Side-chain substitutions in an antibody Fv modelled against ZapA

The target was the cell division protein ZapA from an Acidobacteriota bacterium.

Target sequence: MPQDSSNVTNVEIHGLTYAVRSSLEPDVVNKYAAHVEKKMMDVETDEKAPTDSLKVAVLAALNITDEYFSSEGADQSVMRQVLKQVENLEKLIDEALASHA

Starting antibody Fv: VH: DVQLQESGPSLVKPSQTLSLTCSVTGDSVSSNVWSWIRKFPGNRLEYMGYVNTGGKANYNPSLKSRISITRDTSKNQYYLDLNSVTTEDTATYYCANYGLRYWGQGTLVTVSA VL: DIVLTQSPATLSVTPGNSVSLSCRASQSVGKSLHWYQQKSHESPRLLIKFASESLSGIPSRFSGSGSGTDFTLSINSVETEDFGMYFCQQHYESPRTFGGGTKLEIK

The two are predicted to dock like this:
Amino acid sequence: MPQDSSNVTNVEIHGLTYAVRSSLEPDVVNKYAAHVEKKMMDVETDEKAPTDSLKVAVLAALNITDEYFSSEGADQSVMRQVLKQVENLEKLIDEALASHA
Amino acid sequence: DVQLQESGPSLVKPSQTLSLTCSVTGDSVSSNVWSWIRKFPGNRLEYMGYVNTGGKANYNPSLKSRISITRDTSKNQYYLDLNSVTTEDTATYYCANYGLRYWGQGTLVTVSA
Amino acid sequence: DIVLTQSPATLSVTPGNSVSLSCRASQSVGKSLHWYQQKSHESPRLLIKFASESLSGIPSRFSGSGSGTDFTLSINSVETEDFGMYFCQQHYESPRTFGGGTKLEIK
Repeated sequence: MPQDSSNVTNVEIHGLTYAVRSSLEPDVVNKYAAHVEKKMMDVETDEKAPTDSLKVAVLAALNITDEYFSSEGADQSVMRQVLKQVENLEKLIDEALASHA
Repeated sequence: DVQLQESGPSLVKPSQTLSLTCSVTGDSVSSNVWSWIRKFPGNRLEYMGYVNTGGKANYNPSLKSRISITRDTSKNQYYLDLNSVTTEDTATYYCANYGLRYWGQGTLVTVSA
Repeated sequence: DIVLTQSPATLSVTPGNSVSLSCRASQSVGKSLHWYQQKSHESPRLLIKFASESLSGIPSRFSGSGSGTDFTLSINSVETEDFGMYFCQQHYESPRTFGGGTKLEIK
């Protein structure tokens, strides 16, 4: 296990700063924050969406929830292809590191 | 529909403070995040900063020592103050929402002696 | 600051022809790149968000592509109402920055 200490990553989402405590690396937390930001901006740019930031955030959360439940049944053949691509990338990285070391 | 309108002086002398008002209709200033942007002669755009739903501001670091963005929720307005202006601050100033979807019409402010 | 470089600075086109406008970022901005149109005496108008996403009320002849550092705005069959300035804008990191713009003008 990585060290038990939590990381605190400060992220800005829709004009507010949040201190996110987690075991995740800062780059991962920043990617999550960017996704939330995008989903809030998607809602905000809809002509009929409310402009109230709280309502925008709730609608963004519903859209993210929809993404989650849609992806839970992900096609097993797609997952197998992803794992194969990861394996191929690992081989290329290993070859590059061996030639460099 | 959200509408934004800038108002303020069109001429400011060097070393003075440039002060502008954005009047918001169709939305509450307190429930969203609001921006200031300016366009210099020559078509260069600069994002200046915003005031958030809690009334706290965030500024472009290039302006941090000179800029203040505030709001008055009872008047449904937010404001730009830019201190110690020079002729290089001559620009068209825009208010806009956080996502830069809705913009005011813009107001030209000239800084000259 | 992330610098956005737009090219060409000026693009002359005969109405009915198609054009592509380029925006290049000094570092990756992922897909956090937006396109604006500004006609004379008007405020900027959002055309494309997040590199390629369309908006209601924007003609379908406008489309965007790209990710990372290289982005393209395409206008198929340019109409006379399309002439004006076009800006890219990144919201990947603070401060938000704009490109220097491309002027689209009649040939």

All structures were computed, and each change in binding described here was a prediction rather than a measurement.

The first variant was H:Y50Q/H:Y98F (H: and L: mark the antibody's heavy and light chains, each numbered sequentially, and residues without a prefix belong to the target). H:Tyr50, in CDR-H2, had hydrogen-bonded to Glu12 and packed against it and Gly15. H:Tyr98, in CDR-H3, had rested on His14 and Gly15 and hydrogen-bonded to Glu37. The pair came out far behind the starting design in the prediction, and neither mutation was kept. The antibody could no longer be placed reliably on the target. Losing both tyrosine hydroxyls, each paired with a glutamate, may have been responsible, but the two effects could not be separated.

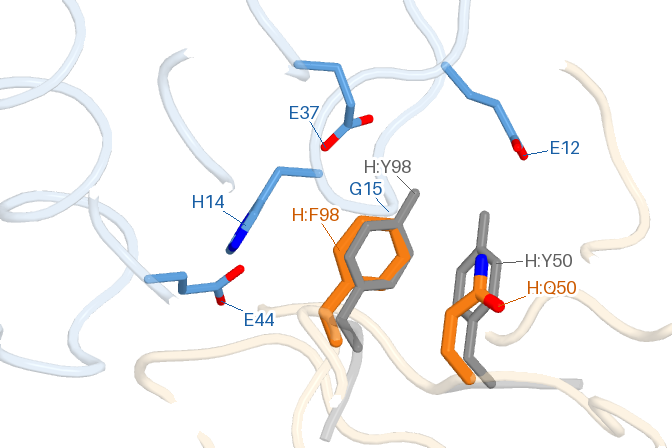
H:Y50Q/H:Y98F near Glu12, His14, Gly15 and Glu37, with old side chains in gray, new ones in orange and target residues in blue. Dashes in these pictures mark polar contacts in a single prediction; the discussion ignores those that don't recur across predictions.

In H:S31R/H:R101L, the CDR-H1 serine had lain against Asp52 and hydrogen-bonded to Ser53, while the CDR-H3 arginine had packed on Thr45. This variant was predicted to be advantageous and became the working design. H:Arg31 formed a salt bridge with Asp52 and retained the backbone hydrogen bond to Ser53. H:Leu101 preserved the packing on Thr45, although L:Lys49 lost its hydrogen bond to that residue and came close to Lys38. The new charge pair in the target's loop was a plausible source of the gain, though the leucine may also have contributed.

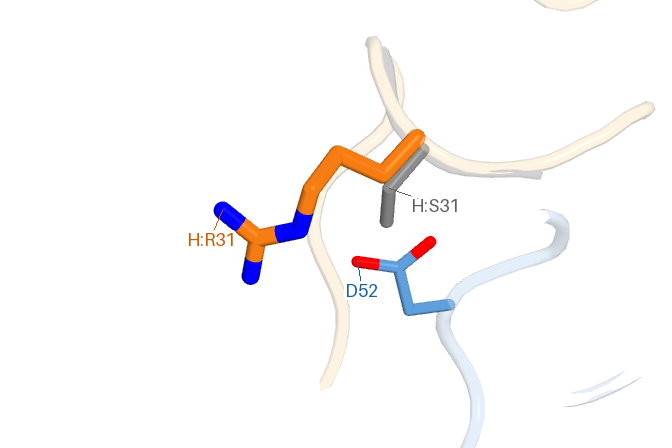
H:S31R beside Asp52.

H:Y50S/H:L101I replaced the tyrosine that met Glu12 and Gly15 and the leucine that lay on Thr45. The prediction was essentially unchanged, and the working design was retained. H:Ser50 made no lasting contact, whereas H:Ile101 reached Glu44 as well as Thr45. H:Asn32 gained contacts with Asp52 and Ser53, and H:Tyr98 exchanged a hydrogen bond to the Gly15 backbone for one to Glu37. H:Tyr50 thus appeared dispensable in this setting, which cast some suspicion on H:Y98F in the first variant.

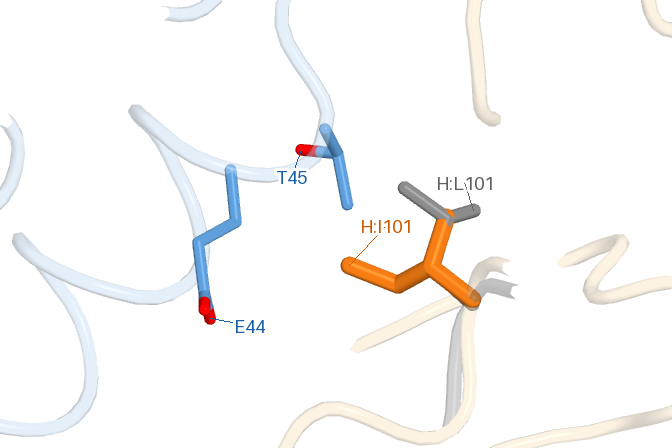
H:L101I beside Glu44 and Thr45.

The mutation H:V33T altered a CDR-H1 valine that packed against His14 and Gly15. It was predicted to be tolerated, without benefit, and was not adopted. The threonine hydrogen-bonded to the backbone of His14 in place of that packing, and H:Asn32 lost its hydrogen bond to Ser53. The two side chains are similar in shape, and the polar and nonpolar contacts seemed to be worth about the same.

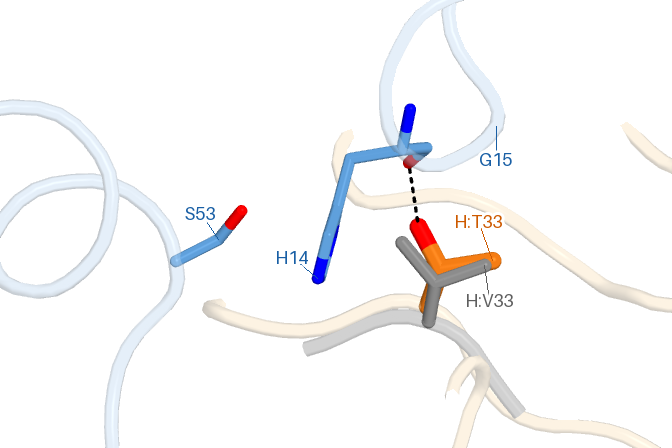
H:V33T with His14, Gly15 and Ser53.

H:N52F was made in CDR-H2, where the asparagine had hydrogen-bonded to the Gly15 backbone and packed on Leu16. In the prediction it fell far behind the working design and was discarded. No dependable binding mode remained. Phenylalanine cannot satisfy an exposed backbone group as an amide can, and its ring may have been too bulky to sit so near the target's main chain.

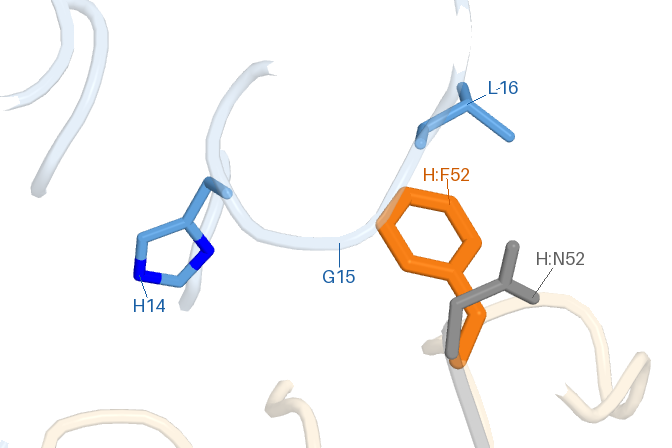
H:N52F with His14, Gly15 and Leu16.

H:A57T/L:S32T changed one residue in CDR-H2 and one in CDR-L1, neither of which had been in persistent contact with the target. The variant came out ahead in the prediction, and both mutations were carried forward. Neither threonine formed a stable contact either, and the only addition was a hydrogen bond from H:Tyr50 to the Gly15 backbone. A subtle adjustment of the loops was conceivable, but the contacts did not clearly explain the gain.

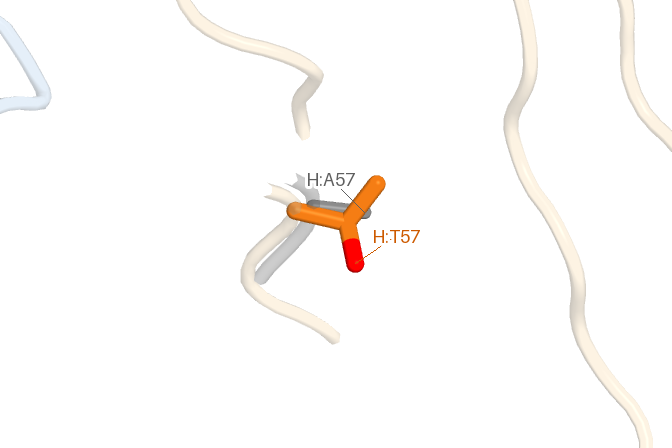
H:A57T, with the previous binder overlaid on the new pose and no target residue near enough to be drawn.

H:R31S/H:T53D restored serine in place of the arginine paired with Asp52 and changed a CDR-H2 threonine that only grazed Leu16 and Ser53. The combination was predicted to be damaging and was set aside. H:Ser31 kept the packing on Asp52 and the backbone bonding to Ser53 but could not form the salt bridge, while H:Asp53 remained as peripheral as the threonine. This supported the value of a positive charge opposite Asp52, although adding a carboxylate near an acidic surface could also have carried a cost.

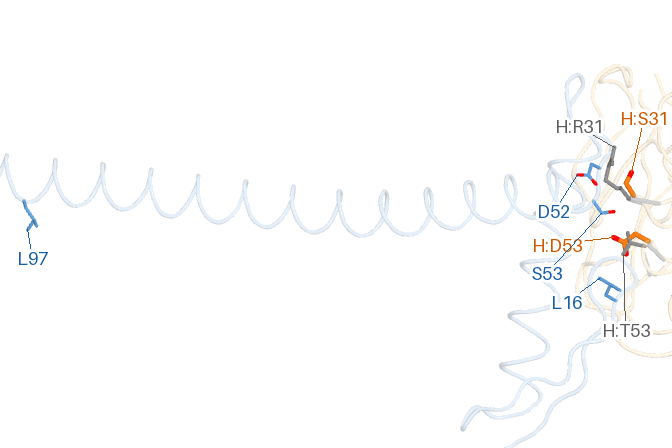
H:R31S/H:T53D with Leu16, Asp52, Ser53 and Leu97.

L:K49S concerned a framework lysine that lay across Met41 and Thr45 and formed a salt bridge with Asp42, while sitting close to the similarly charged Lys38. The predicted damage was severe, so the lysine stayed. Serine retained only the contact with Met41. The long aliphatic stem and charged tip of lysine apparently did more for binding to this helix than any repulsion from Lys38 took away.

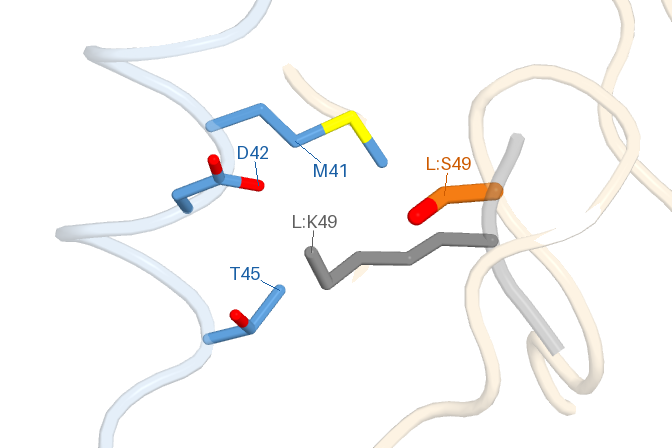
L:K49S with Met41, Asp42 and Thr45.

Two rings on the same helix were replaced in L:H34S/L:F50L. L:His34, in CDR-L1, had packed on Met41, and L:Phe50, in CDR-L2, on Lys38 and Met41. This variant finished far behind in the prediction and was rejected. Its position on the target was too uncertain for new contacts to be assigned. Shrinking both residues at once may have left the hydrophobic side chain of Met41 poorly covered.

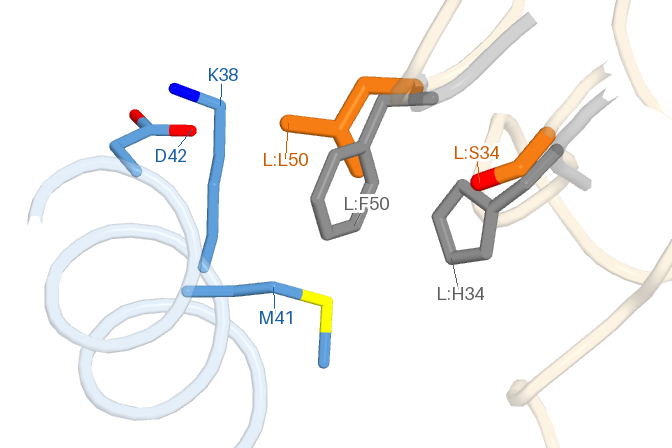
L:H34S/L:F50L with Lys38, Met41 and Asp42.

H:N58R lengthened a CDR-H2 residue that had only brushed Glu12. The change was predicted to be neutral and was not retained. The arginine nevertheless packed against Glu12 and formed a salt bridge with it. Exposed charge pairs often give little net benefit, because both partners surrender water and mobility, and that may have applied here.

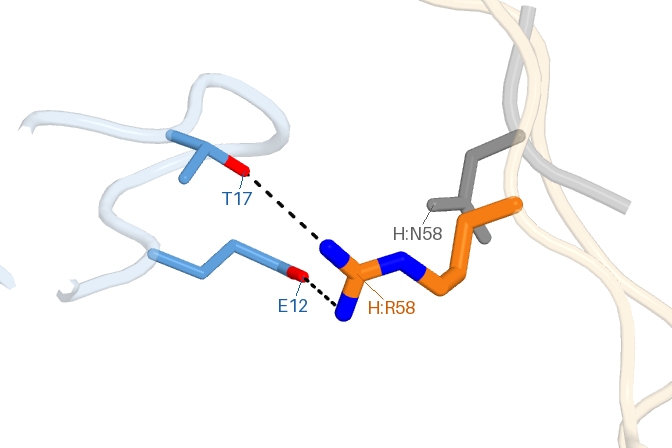
H:N58R with Glu12 and Thr17.

H:G99F introduced a side chain in CDR-H3, where glycine had made only marginal contact with Met41 and Glu44. The prediction put it ahead, and it became the working design. The ring packed against His14, Glu37, Met40, Met41 and Glu44, spanning the target's loop and helix. H:Asn97 gained a hydrogen bond to Glu44 and H:Asn52 packed on Gly15, while H:Tyr98 shifted a hydrogen bond from Gly15 to Glu37 and H:Asn32 lost its bond to Ser53. The gain most likely came from filling a vacant, partly hydrophobic hollow lined by the methionines.

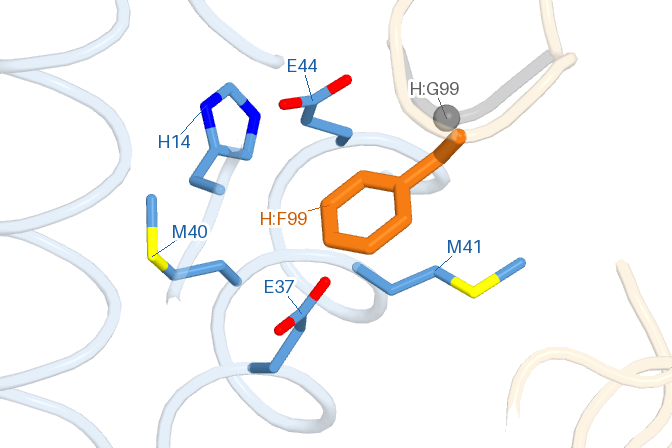
H:G99F among His14, Glu37, Met40, Met41 and Glu44.

L:K49E reversed the charge of the lysine that paired with Asp42, packed on Met41 and Thr45 and neighbored Lys38. It was predicted to be damaging and was dropped. The glutamate lost the packing and placed a negative charge next to Asp42, and H:Tyr50 lost its hydrogen bond to Gly15. Both substitutions at this position had removed the salt bridge and the contact with Thr45, suggesting that those interactions mattered. The contacts did not explain why glutamate cost less than serine had in the earlier background.

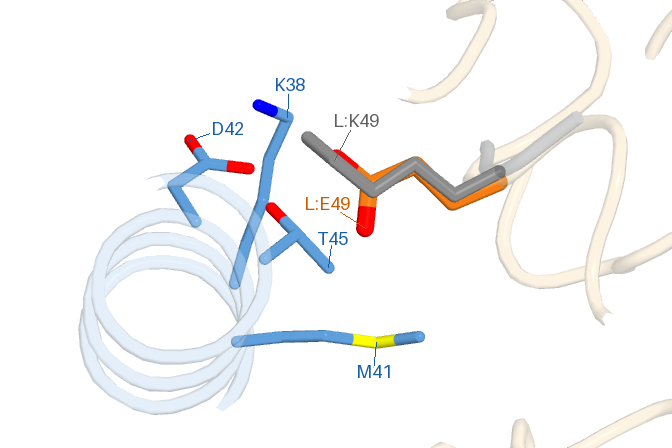
L:K49E with Lys38, Met41, Asp42 and Thr45.

H:F99T/L:H91Q replaced the phenylalanine lying between His14 and the methionine-bearing helix, together with a CDR-L3 histidine at the fringe of Glu37. The variant came out behind in the prediction, leaving the working design intact. H:Thr99 packed only on Glu44, and L:Gln91 lightly touched Glu37 and Met41. H:Asn97 lost its bond to Glu44, and packing by H:Val33 and H:Asn52 diminished, although H:Asn32 regained its bond to Ser53. Reopening the hollow was the likeliest cause, but an effect of the glutamine could not be excluded.

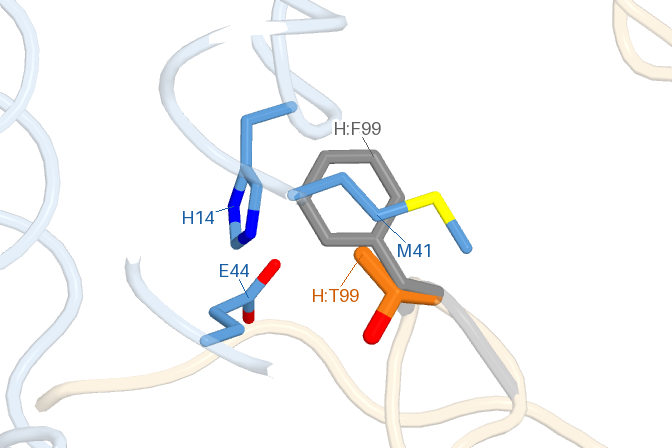
H:F99T with His14, Met41 and Glu44, the previous binder overlaid on the new pose.

H:Y98N/H:F99V altered the adjacent aromatic residues of CDR-H3. The tyrosine had hydrogen-bonded to Glu12 and Glu37 and packed on His14, Gly15 and Glu37, and the phenylalanine had occupied the hollow beside Met40 and Met41. A large loss was predicted, and neither mutation was adopted. H:Asn98 scarcely reached the target, and H:Val99 packed only on Met41 and Glu44. H:Asn97 and H:Leu101 lost contacts with Glu44, and new hydrogen bonds to Ser53 and Thr45 elsewhere evidently did not compensate. The smaller side chains probably left the center of the interface underfilled.

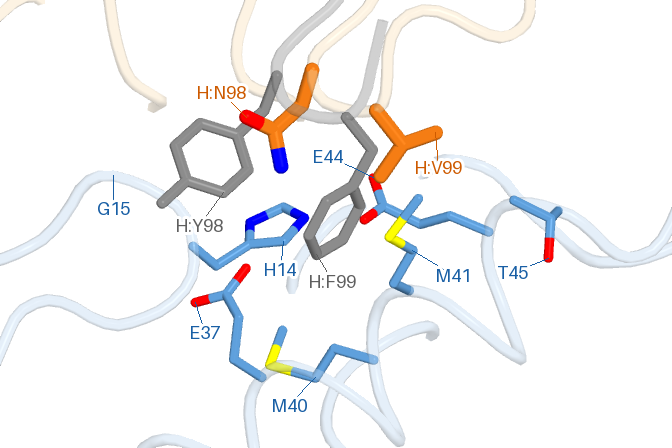
H:Y98N/H:F99V with His14, Gly15, Glu37, Met40, Met41 and Glu44.

L:F50S/L:S56G shortened two CDR-L2 residues, the phenylalanine resting on Lys38 and Met41 and a serine that packed on and hydrogen-bonded to Glu47. The pair was predicted to be tolerated but offered no advantage and was not kept. L:Ser50 still touched Lys38, while L:Gly56 lost hold of Glu47. New hydrogen bonds from L:His91 to Glu37 and from H:Tyr98 to the Gly15 backbone may have offset these losses. Since the ring at L:50 could be spared here, the earlier outcome of L:H34S/L:F50L may have owed more to the loss of L:His34, which was never changed alone.

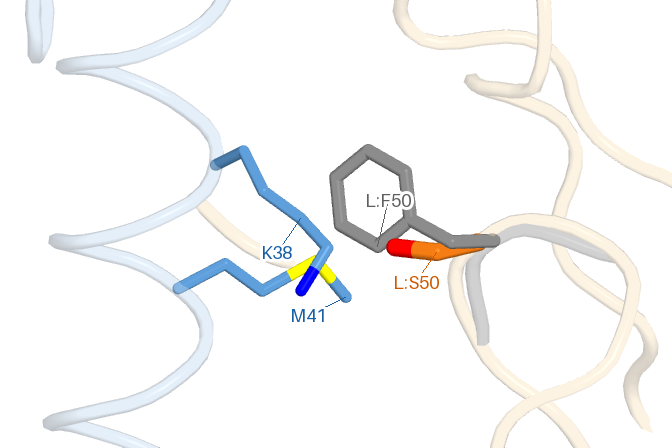
L:F50S with Lys38 and Met41.

The best design overall was the one obtained with H:G99F, carrying H:S31R/H:A57T/H:G99F/H:R101L/L:S32T. It came out far ahead of the starting antibody in the prediction, with a confidently modelled interface.

Final sequence: VH: DVQLQESGPSLVKPSQTLSLTCSVTGDSVSRNVWSWIRKFPGNRLEYMGYVNTGGKTNYNPSLKSRISITRDTSKNQYYLDLNSVTTEDTATYYCANYFLLYWGQGTLVTVSA VL: DIVLTQSPATLSVTPGNSVSLSCRASQSVGKTLHWYQQKSHESPRLLIKFASESLSGIPSRFSGSGSGTDFTLSINSVETEDFGMYFCQQHYESPRTFGGGTKLEIK

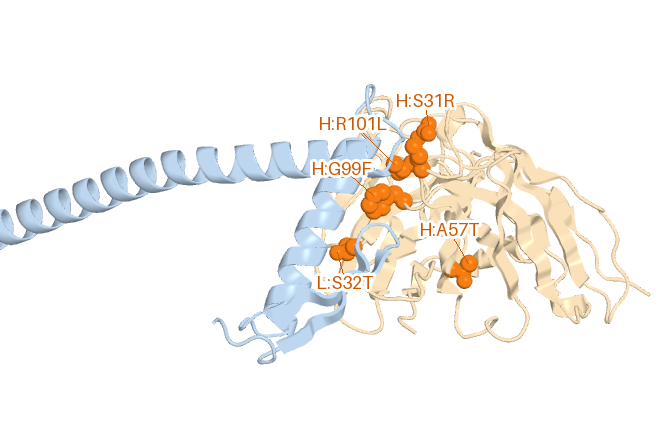
The final complex, with the target in pale blue, the binder in pale orange and the side chains that differ from the start as orange spheres.

Taken together, the predictions favored a binder that filled the space between the His14 loop and the helix running from Glu37 to Thr45. The clearest preferences were for a large aromatic residue at H:99 against Met40 and Met41, a small hydrogen-bonding asparagine at H:52 against the Gly15 backbone, and lysine at L:49 to pair with Asp42 and lie across Thr45. Evidence from paired mutations also pointed to tyrosine at H:98 toward Glu12 and Glu37, arginine at H:31 opposite Asp52 and, more tentatively, histidine at L:34 over Met41. Leucine or isoleucine suited H:101 beside Thr45, and the threonines at H:57 and L:32 were favored together for no evident reason. There was more latitude at H:33, H:50, H:58, L:50 and L:56, and an added salt bridge to Glu12 brought no predicted gain. The changes to avoid were bulk at H:52, a short or acidic residue at L:49, and smaller side chains in place of the central CDR-H3 rings.